Nanobody mutations at the surface of a dihydrodipicolinate reductase

On dihydrodipicolinate reductase from Rhodobacterales, this nanobody covers a surface built from helical turns, strands and their connecting loops. Leucines, valines and phenylalanines lie there among glutamates and aspartates, so oily patches sit close to negative charge.

The target sequence: MMWRSFLIGLLFLATPLQAQSVKLQAHEIEVLLTGNTAVGAWDGAAYRQYFEADGTTIYAQEGARSALGQWRVDAGKDEYQSLWTGDAVWEGWYVMEWDGDFFWVSKTTPPTPFEIVEGQSLVAE

The starting nanobody: QVQLVESGGGMVQPGGSLRLSCAASGFTIILYGMSWVRRAPGKGPEWVSDISAFLATTYYADSVKGRFTISRDNAKNTLYLQMNSLKPEDTALYYCVKKGGVFVDPFNSWGQGTQVTVSS

Co-folded model of the target and the binder:
Amino acid sequence: MMWRSFLIGLLFLATPLQAQSVKLQAHEIEVLLTGNTAVGAWDGAAYRQYFEADGTTIYAQEGARSALGQWRVDAGKDEYQSLWTGDAVWEGWYVMEWDGDFFWVSKTTPPTPFEIVEGQSLVAE
Amino acid sequence: QVQLVESGGGMVQPGGSLRLSCAASGFTIILYGMSWVRRAPGKGPEWVSDISAFLATTYYADSVKGRFTISRDNAKNTLYLQMNSLKPEDTALYYCVKKGGVFVDPFNSWGQGTQVTVSS
Repeated sequence: MMWRSFLIGLLFLATPLQAQSVKLQAHEIEVLLTGNTAVGAWDGAAYRQYFEADGTTIYAQEGARSALGQWRVDAGKDEYQSLWTGDAVWEGWYVMEWDGDFFWVSKTTPPTPFEIVEGQSLVAE
Repeated sequence: QVQLVESGGGMVQPGGSLRLSCAASGFTIILYGMSWVRRAPGKGPEWVSDISAFLATTYYADSVKGRFTISRDNAKNTLYLQMNSLKPEDTALYYCVKKGGVFVDPFNSWGQGTQVTVSS
């Protein structure tokens, strides 16, 4: 609301222009994702993705069927990786934090913001 | 459900120190940005300090920079504000705030506040 928007939209005090982005380490990615749901938008379409502790992940995007896949964290690279059912190649992503927000980062995509909901939350409230 | 309970306020003389605490429940503090905001009598809310999530990057309003320190204890799920060299203009009700998101609940969550009074 106005306070949250004011702080974020302020960009004016210490927050947006002076923030530093830093790549999360593997164990931080594990804490962030395990048992939780990432919420964001991809190409303008809202999505939710749940990360099960057993390495299963479920991706739900507005207007599409849920996708099922596997996920892991590569400790040597500090990299989140996913393999979707039907795909042959694991895709890797860094996770960065900038000014309290999280971002998926890859060599081929711009930083893509997301937020975390604790627990499984594949349907918007 | 999200709860934030502030404590540690009180009456101090100018130049004194106080440490405010904010016990958080219903969410894991390291996953979110947290703030301290204060409201002086008859005034609107004034941002005091932020701490980011995992990086724990800290930010301060110019009026408190060098005197106040935001920190947290992730194991206790608790946010702190160390307030040194207190001035009468620091008198206010101090709130702990969990920041709302863009994709999820856009509203900040506030505690009840703890009163800090700096007077001779």

Structures and outcomes alike are computed rather than measured, with each mutation's effect inferred from a predicted interface. Residues are numbered sequentially along each chain, without an antibody numbering scheme. Each mutant is compared with the parent sequence, meaning the best design up to that point.

What happens when G101Y puts a tyrosine into the binder's CDR3? The mutant is predicted to bind worse and is set aside. The glycine only grazes target E115, and with tyrosine the nanobody has no reliable placement. The site may lack room for a ring, or the loop may need glycine's flexibility.

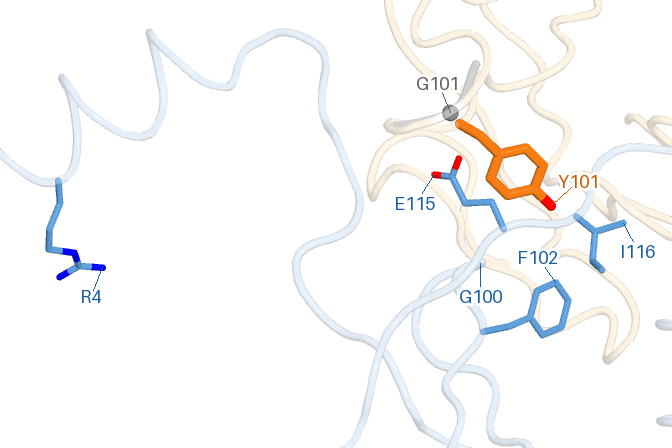
G101Y, with the old side chain in gray, the new one in orange, and target R4, G100, F102, E115 and I116 in blue. These views use one predicted model apiece and draw its polar contacts as dashes; the description keeps to bonds found in a majority of the models.

How does L31D, in CDR1, affect the complex? Computed binding drops sharply, so the leucine stays. It rests against target L32 and E118, while the aspartate mutant yields no trustworthy structure. A likely reason is that aspartate removes a nonpolar contact and brings negative charge near a glutamate.

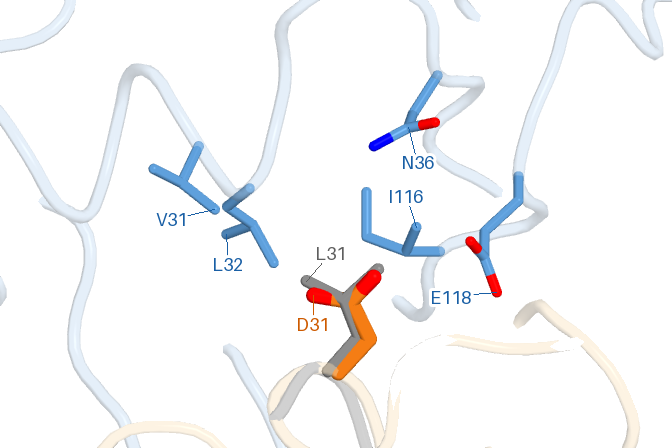
L31D laid onto the parent's pose, with target V31, L32, N36, I116 and E118.

What does F27H, an exchange of rings in CDR1, do? It comes out ahead in the prediction and joins the parent sequence. Phenylalanine and histidine both make only glancing contact with target E118. A more polar ring may suit that acidic neighbor, but the contacts do not explain the gain.

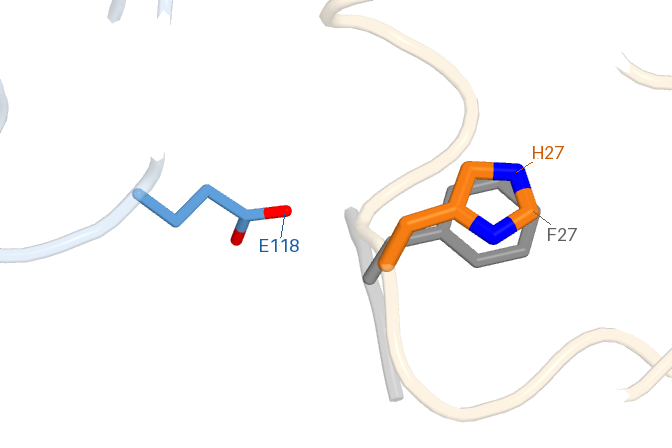
F27H beside target E118.

What follows from L55P in CDR2? The mutant is expected to be a much weaker binder and is dropped. The leucine lies against target V22 and E97, and its backbone forms a hydrogen bond with E97. With proline, no dependable binding mode emerges. Proline lacks an amide hydrogen and restricts the backbone, so it could disrupt that bond as well as the packing.

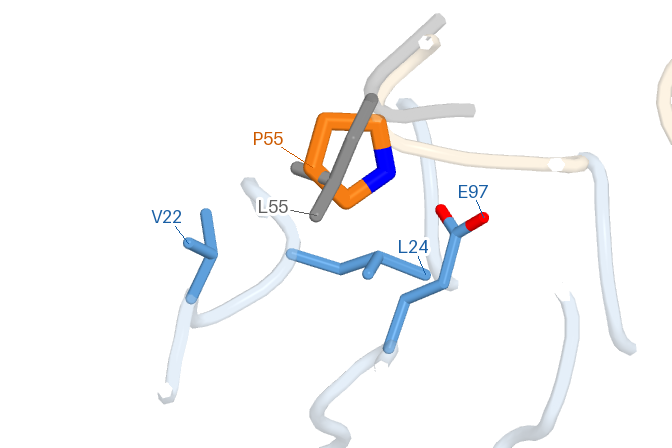
L55P laid onto the parent's pose, with target V22, L24 and E97.

How does F54N fare, one residue earlier in the loop? It is predicted to destabilize the complex greatly, and the parent sequence stands. The phenylalanine nestles among target L24, E28, V31, L32 and F102, with a backbone hydrogen bond to E97. The mutant cannot be placed with confidence, plausibly because a small polar amide covers this largely hydrophobic patch poorly.

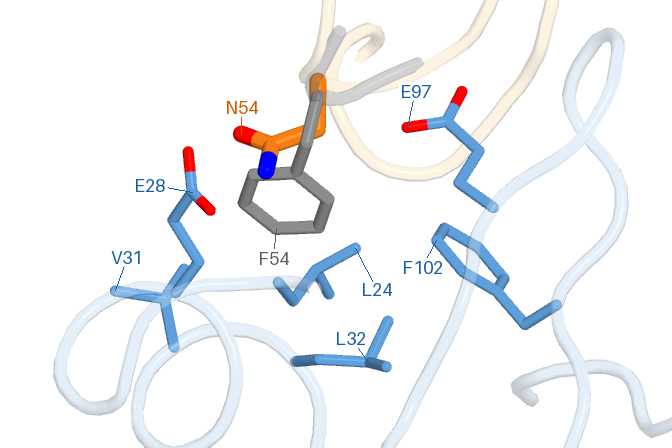
F54N laid onto the parent's pose, with target L24, E28, V31, L32, E97 and F102.

What if binder position 31 takes a neutral amide, through L31N? This mutant falls far behind in the prediction and is discarded. Leucine's contacts with target L32 and E118 give way to an uncertain arrangement. Since asparagine is uncharged, charge repulsion cannot be the whole story at this position, and the loss of leucine's nonpolar surface probably matters.

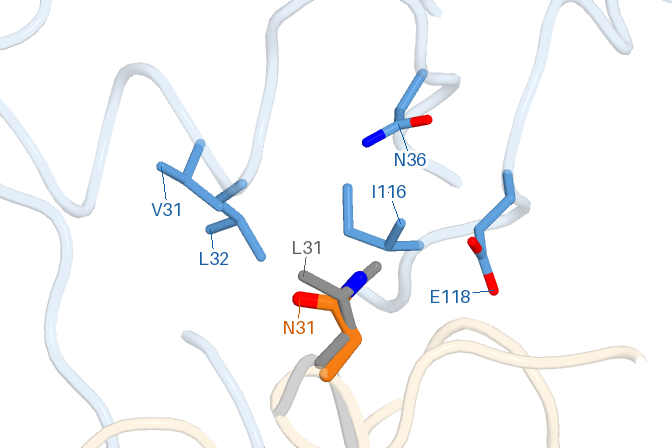
L31N laid onto the parent's pose, with target V31, L32, N36, I116 and E118.

What is the effect of F103P in CDR3? Computed binding goes far down, and the phenylalanine is retained. Its ring spreads across target V39, G40, P113, F114 and E115, and its backbone is hydrogen bonded to E115. The proline mutant finds no convincing position, perhaps because it sacrifices the broad ring and alters the backbone at once.

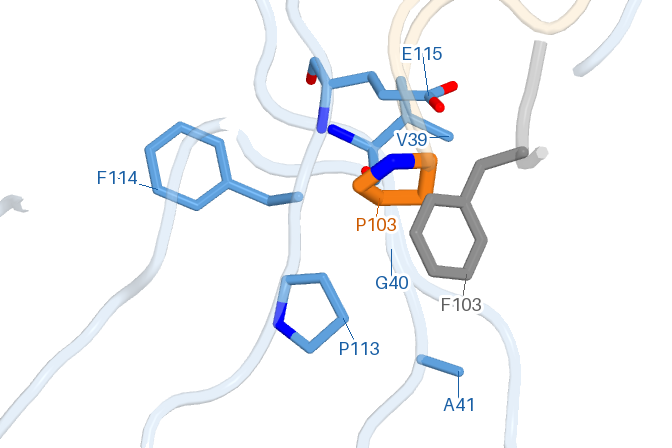
F103P laid onto the parent's pose, with target V39, G40, P113, F114 and E115.

And what of F103K at the same site? It is predicted to bind much worse and is not kept. Lysine can make ordinary backbone hydrogen bonds, yet the modelled complex is unreliable. This suggests that the side chain itself counts, with a flexible, charged chain substituting poorly for a ring against target V39 and P113.

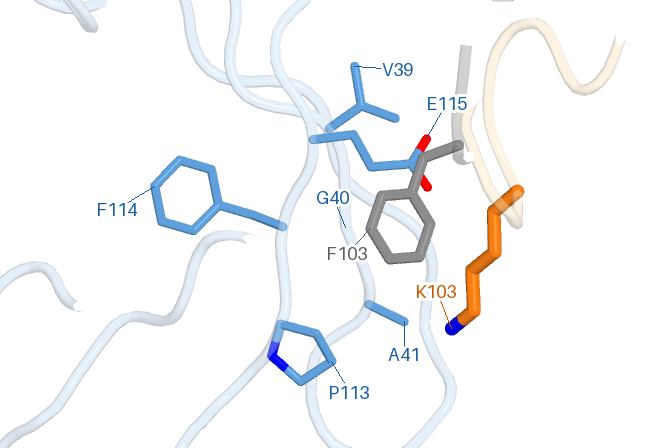
F103K with target V39, G40, A41, P113, F114 and E115.

How does CDR1 respond to the ring introduced by L31H? The result is expected to be a far weaker binder, so leucine remains. No clear binding geometry replaces its packing on target L32 and E118. Histidine is larger than aspartate or asparagine but also polar, which points to a need for leucine's oily character or shape.

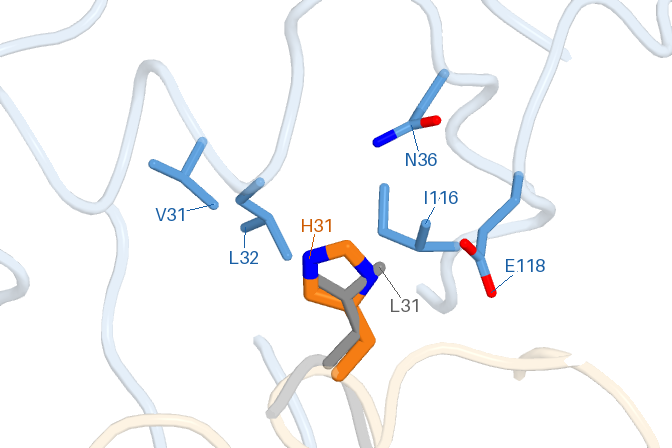
L31H laid onto the parent's pose, with target V31, L32, N36, I116 and E118.

What happens when F54I trades the CDR2 ring for a branched chain? The mutation is predicted to stabilize the complex and is carried forward with F27H. Isoleucine keeps the contacts with target L24, E28, L32 and F102 and the backbone bond to E97. It loses target V31, while binder L55 gains contact with target L24. Unlike asparagine, it is hydrophobic, and its smaller size may let the loop settle more snugly than phenylalanine allows.

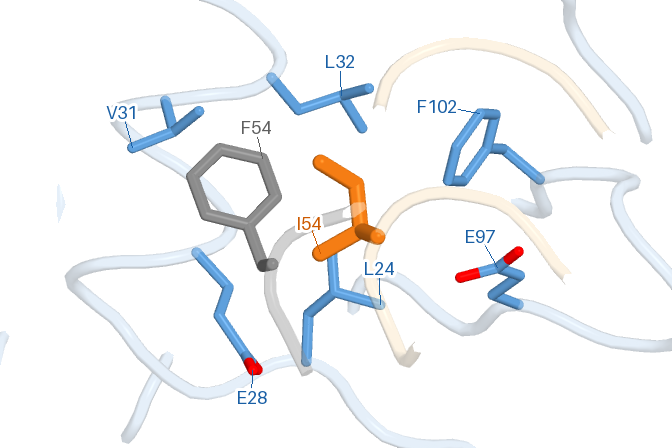
F54I among target L24, E28, V31, L32, E97 and F102.

How does L31D behave in this updated parent sequence? It again comes out far behind in the prediction and is rejected. The leucine still leans on target L32 and E118, and the aspartate version still has no credible placement. The mutations at binder positions 27 and 54 evidently do not compensate for its loss.

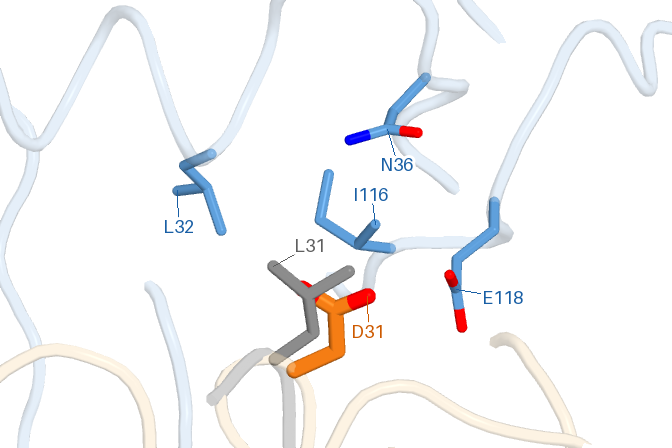
L31D laid onto the parent's pose, with target L32, N36, I116 and E118.

What comes of F107G, which removes a CDR3 side chain altogether? Computed binding is about the same, and the parent sequence is kept. Neither residue touches the target consistently, which fits the outcome. Elsewhere, binder K99 gains a hydrogen bond to the backbone of target D99 and a salt bridge with target D101, without a net predicted benefit.

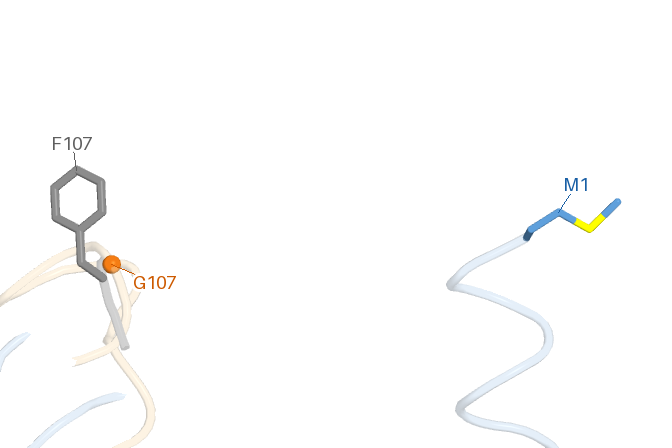
F107G with target M1.

What does F103K do now that the binder carries I54? It is predicted to bind worse and is left behind. Lysine holds the backbone hydrogen bond to target E115 but loses the ring's packing, and the nanobody shifts. Hydrogen bonds from binder Y32 to the target I116 backbone and from binder S52 to target E97 disappear. Binder D50 also moves away from the like charge of target D99, a relief that seems too small to offset the losses.

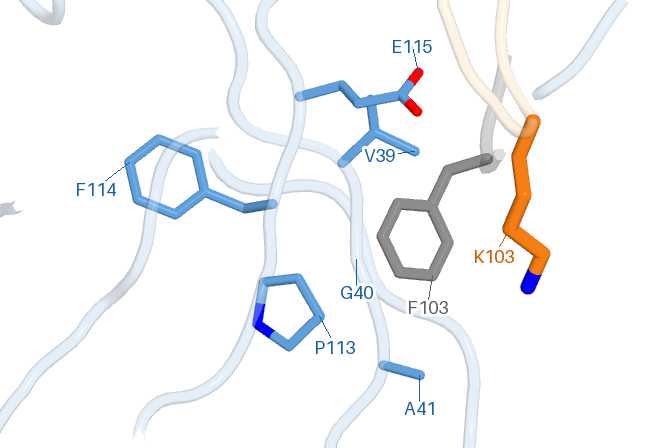
F103K with target V39, G40, A41, P113, F114 and E115.

What difference does a methyl group make, added to CDR1 by G33A? Computed binding goes up, and the mutation enters the parent sequence. Glycine has no persistent contact with the target, whereas alanine lightly brushes target D99 and G100. The methyl may fill a small gap or steady the binder's backbone, though such faint contact leaves the cause uncertain.

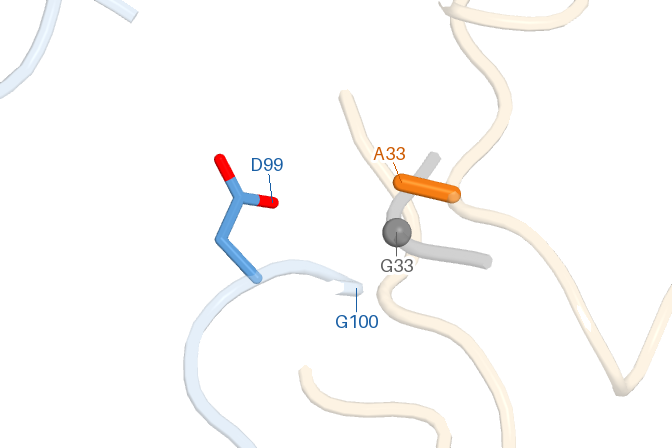
G33A beside target D99 and G100.

How does the positive charge of Y32R, also in CDR1, play against this acidic surface? The mutant comes out behind in the prediction, so tyrosine stays. Tyrosine forms hydrogen bonds with target E118 and the backbone of I116. Arginine instead bonds to the backbone of target G100 and makes a salt bridge with D101. Binder L31 trades target L32 for I116, binder D50 pairs with target R4, and binder A53 meets target G100. The new contacts appear to be worth less than the original arrangement of binder L31 and Y32.

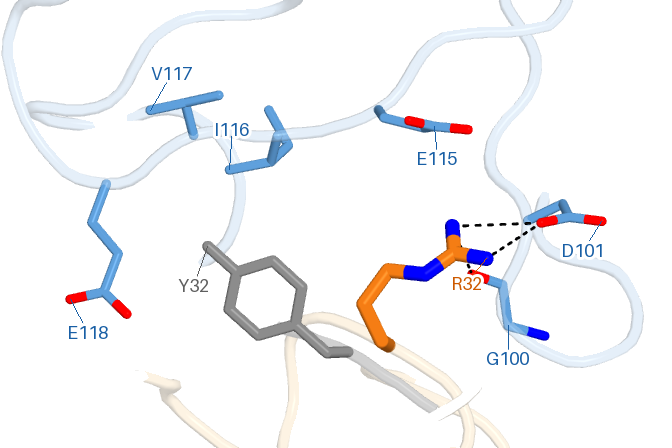
Y32R with target G100, D101, E115, I116, V117 and E118.

What does a methyl group do in CDR3, as G101A? It is predicted to destabilize the complex and is not adopted. Alanine presses against target E115, which glycine only skims, and binder K99 gains a hydrogen bond to the target D99 backbone and a salt bridge with target D101. These additions do not account for the decline. Taken with the tyrosine mutant, it suggests that the loop prefers a shape most accessible to glycine.

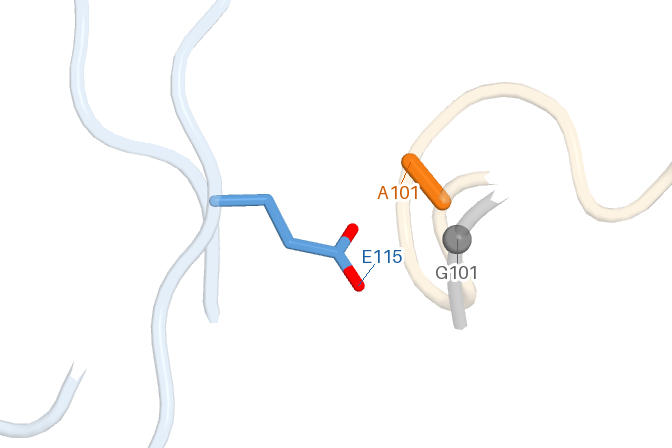
G101A beside target E115.

What if F103Y adds a hydroxyl to the CDR3 ring? The mutant is roughly level in the prediction, and the parent sequence keeps phenylalanine. Tyrosine preserves the packing on target V39, G40, P113 and E115 and the backbone bond to E115, although contact with F114 lapses. Set against proline and lysine, this implies that the aromatic ring is the useful feature.

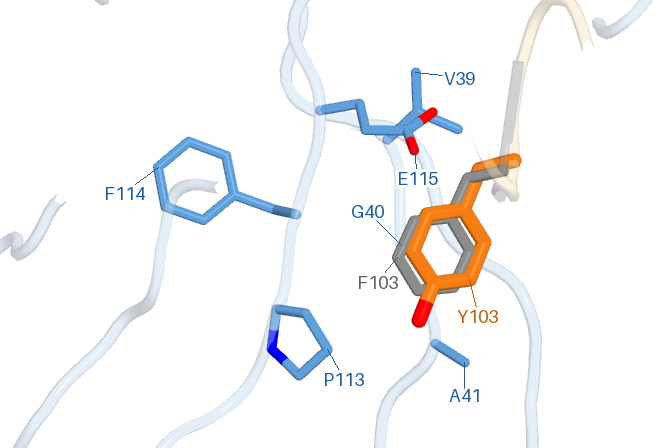
F103Y with target V39, G40, A41, P113, F114 and E115.

How does the neighboring CDR3 position take V102Y? The mutant is predicted to bind about as well as the parent sequence, which remains unchanged. Valine and tyrosine each make a backbone hydrogen bond to target E115. Because the contact runs through the main chain, the side chain probably has some freedom to vary.

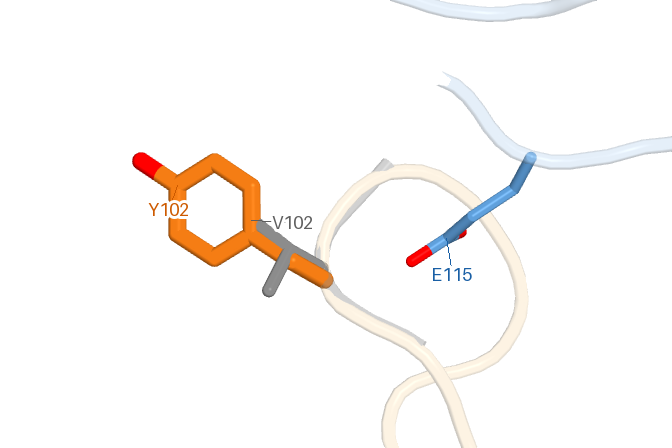
V102Y beside target E115.

The best design of the series carries F27H, G33A and F54I. It is predicted to bind far better than the starting nanobody, with moderate confidence in the modelled interface.

Its sequence: QVQLVESGGGMVQPGGSLRLSCAASGHTIILYAMSWVRRAPGKGPEWVSDISAILATTYYADSVKGRFTISRDNAKNTLYLQMNSLKPEDTALYYCVKKGGVFVDPFNSWGQGTQVTVSS

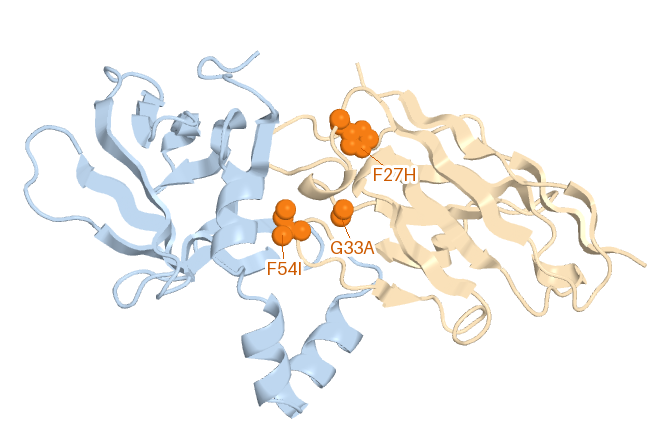
The whole final complex, with the target in pale blue, the binder in pale orange, and the side chains changed by F27H, G33A and F54I as orange spheres.

Against this target, the predictions favor hydrophobic packing supported by backbone hydrogen bonds. In CDR1, they favor leucine at 31 against target L32 and E118, and tyrosine at 32 bonding to target I116 and E118, with binder T28 also holding E118. Histidine at 27 and alanine at 33 are preferred for less evident reasons. In CDR2, position 54 calls for a nonpolar side chain, with isoleucine ahead of phenylalanine, and leucine suits 55, while the backbone from 53 to 55 engages target E97. In CDR3, the preference is for glycine at 101 and phenylalanine or tyrosine at 103, with the backbone from 102 to 104 bonded to target E115. Binder positions 102 and 107 tolerate the replacements tried.

The predictions argue against polar residues at binder position 31, asparagine at 54, proline at 55 or 103, lysine at 103 and added bulk at 101. They also disfavor arginine at 32, where a new salt bridge to this acidic target comes at the expense of existing hydrogen bonds and packing.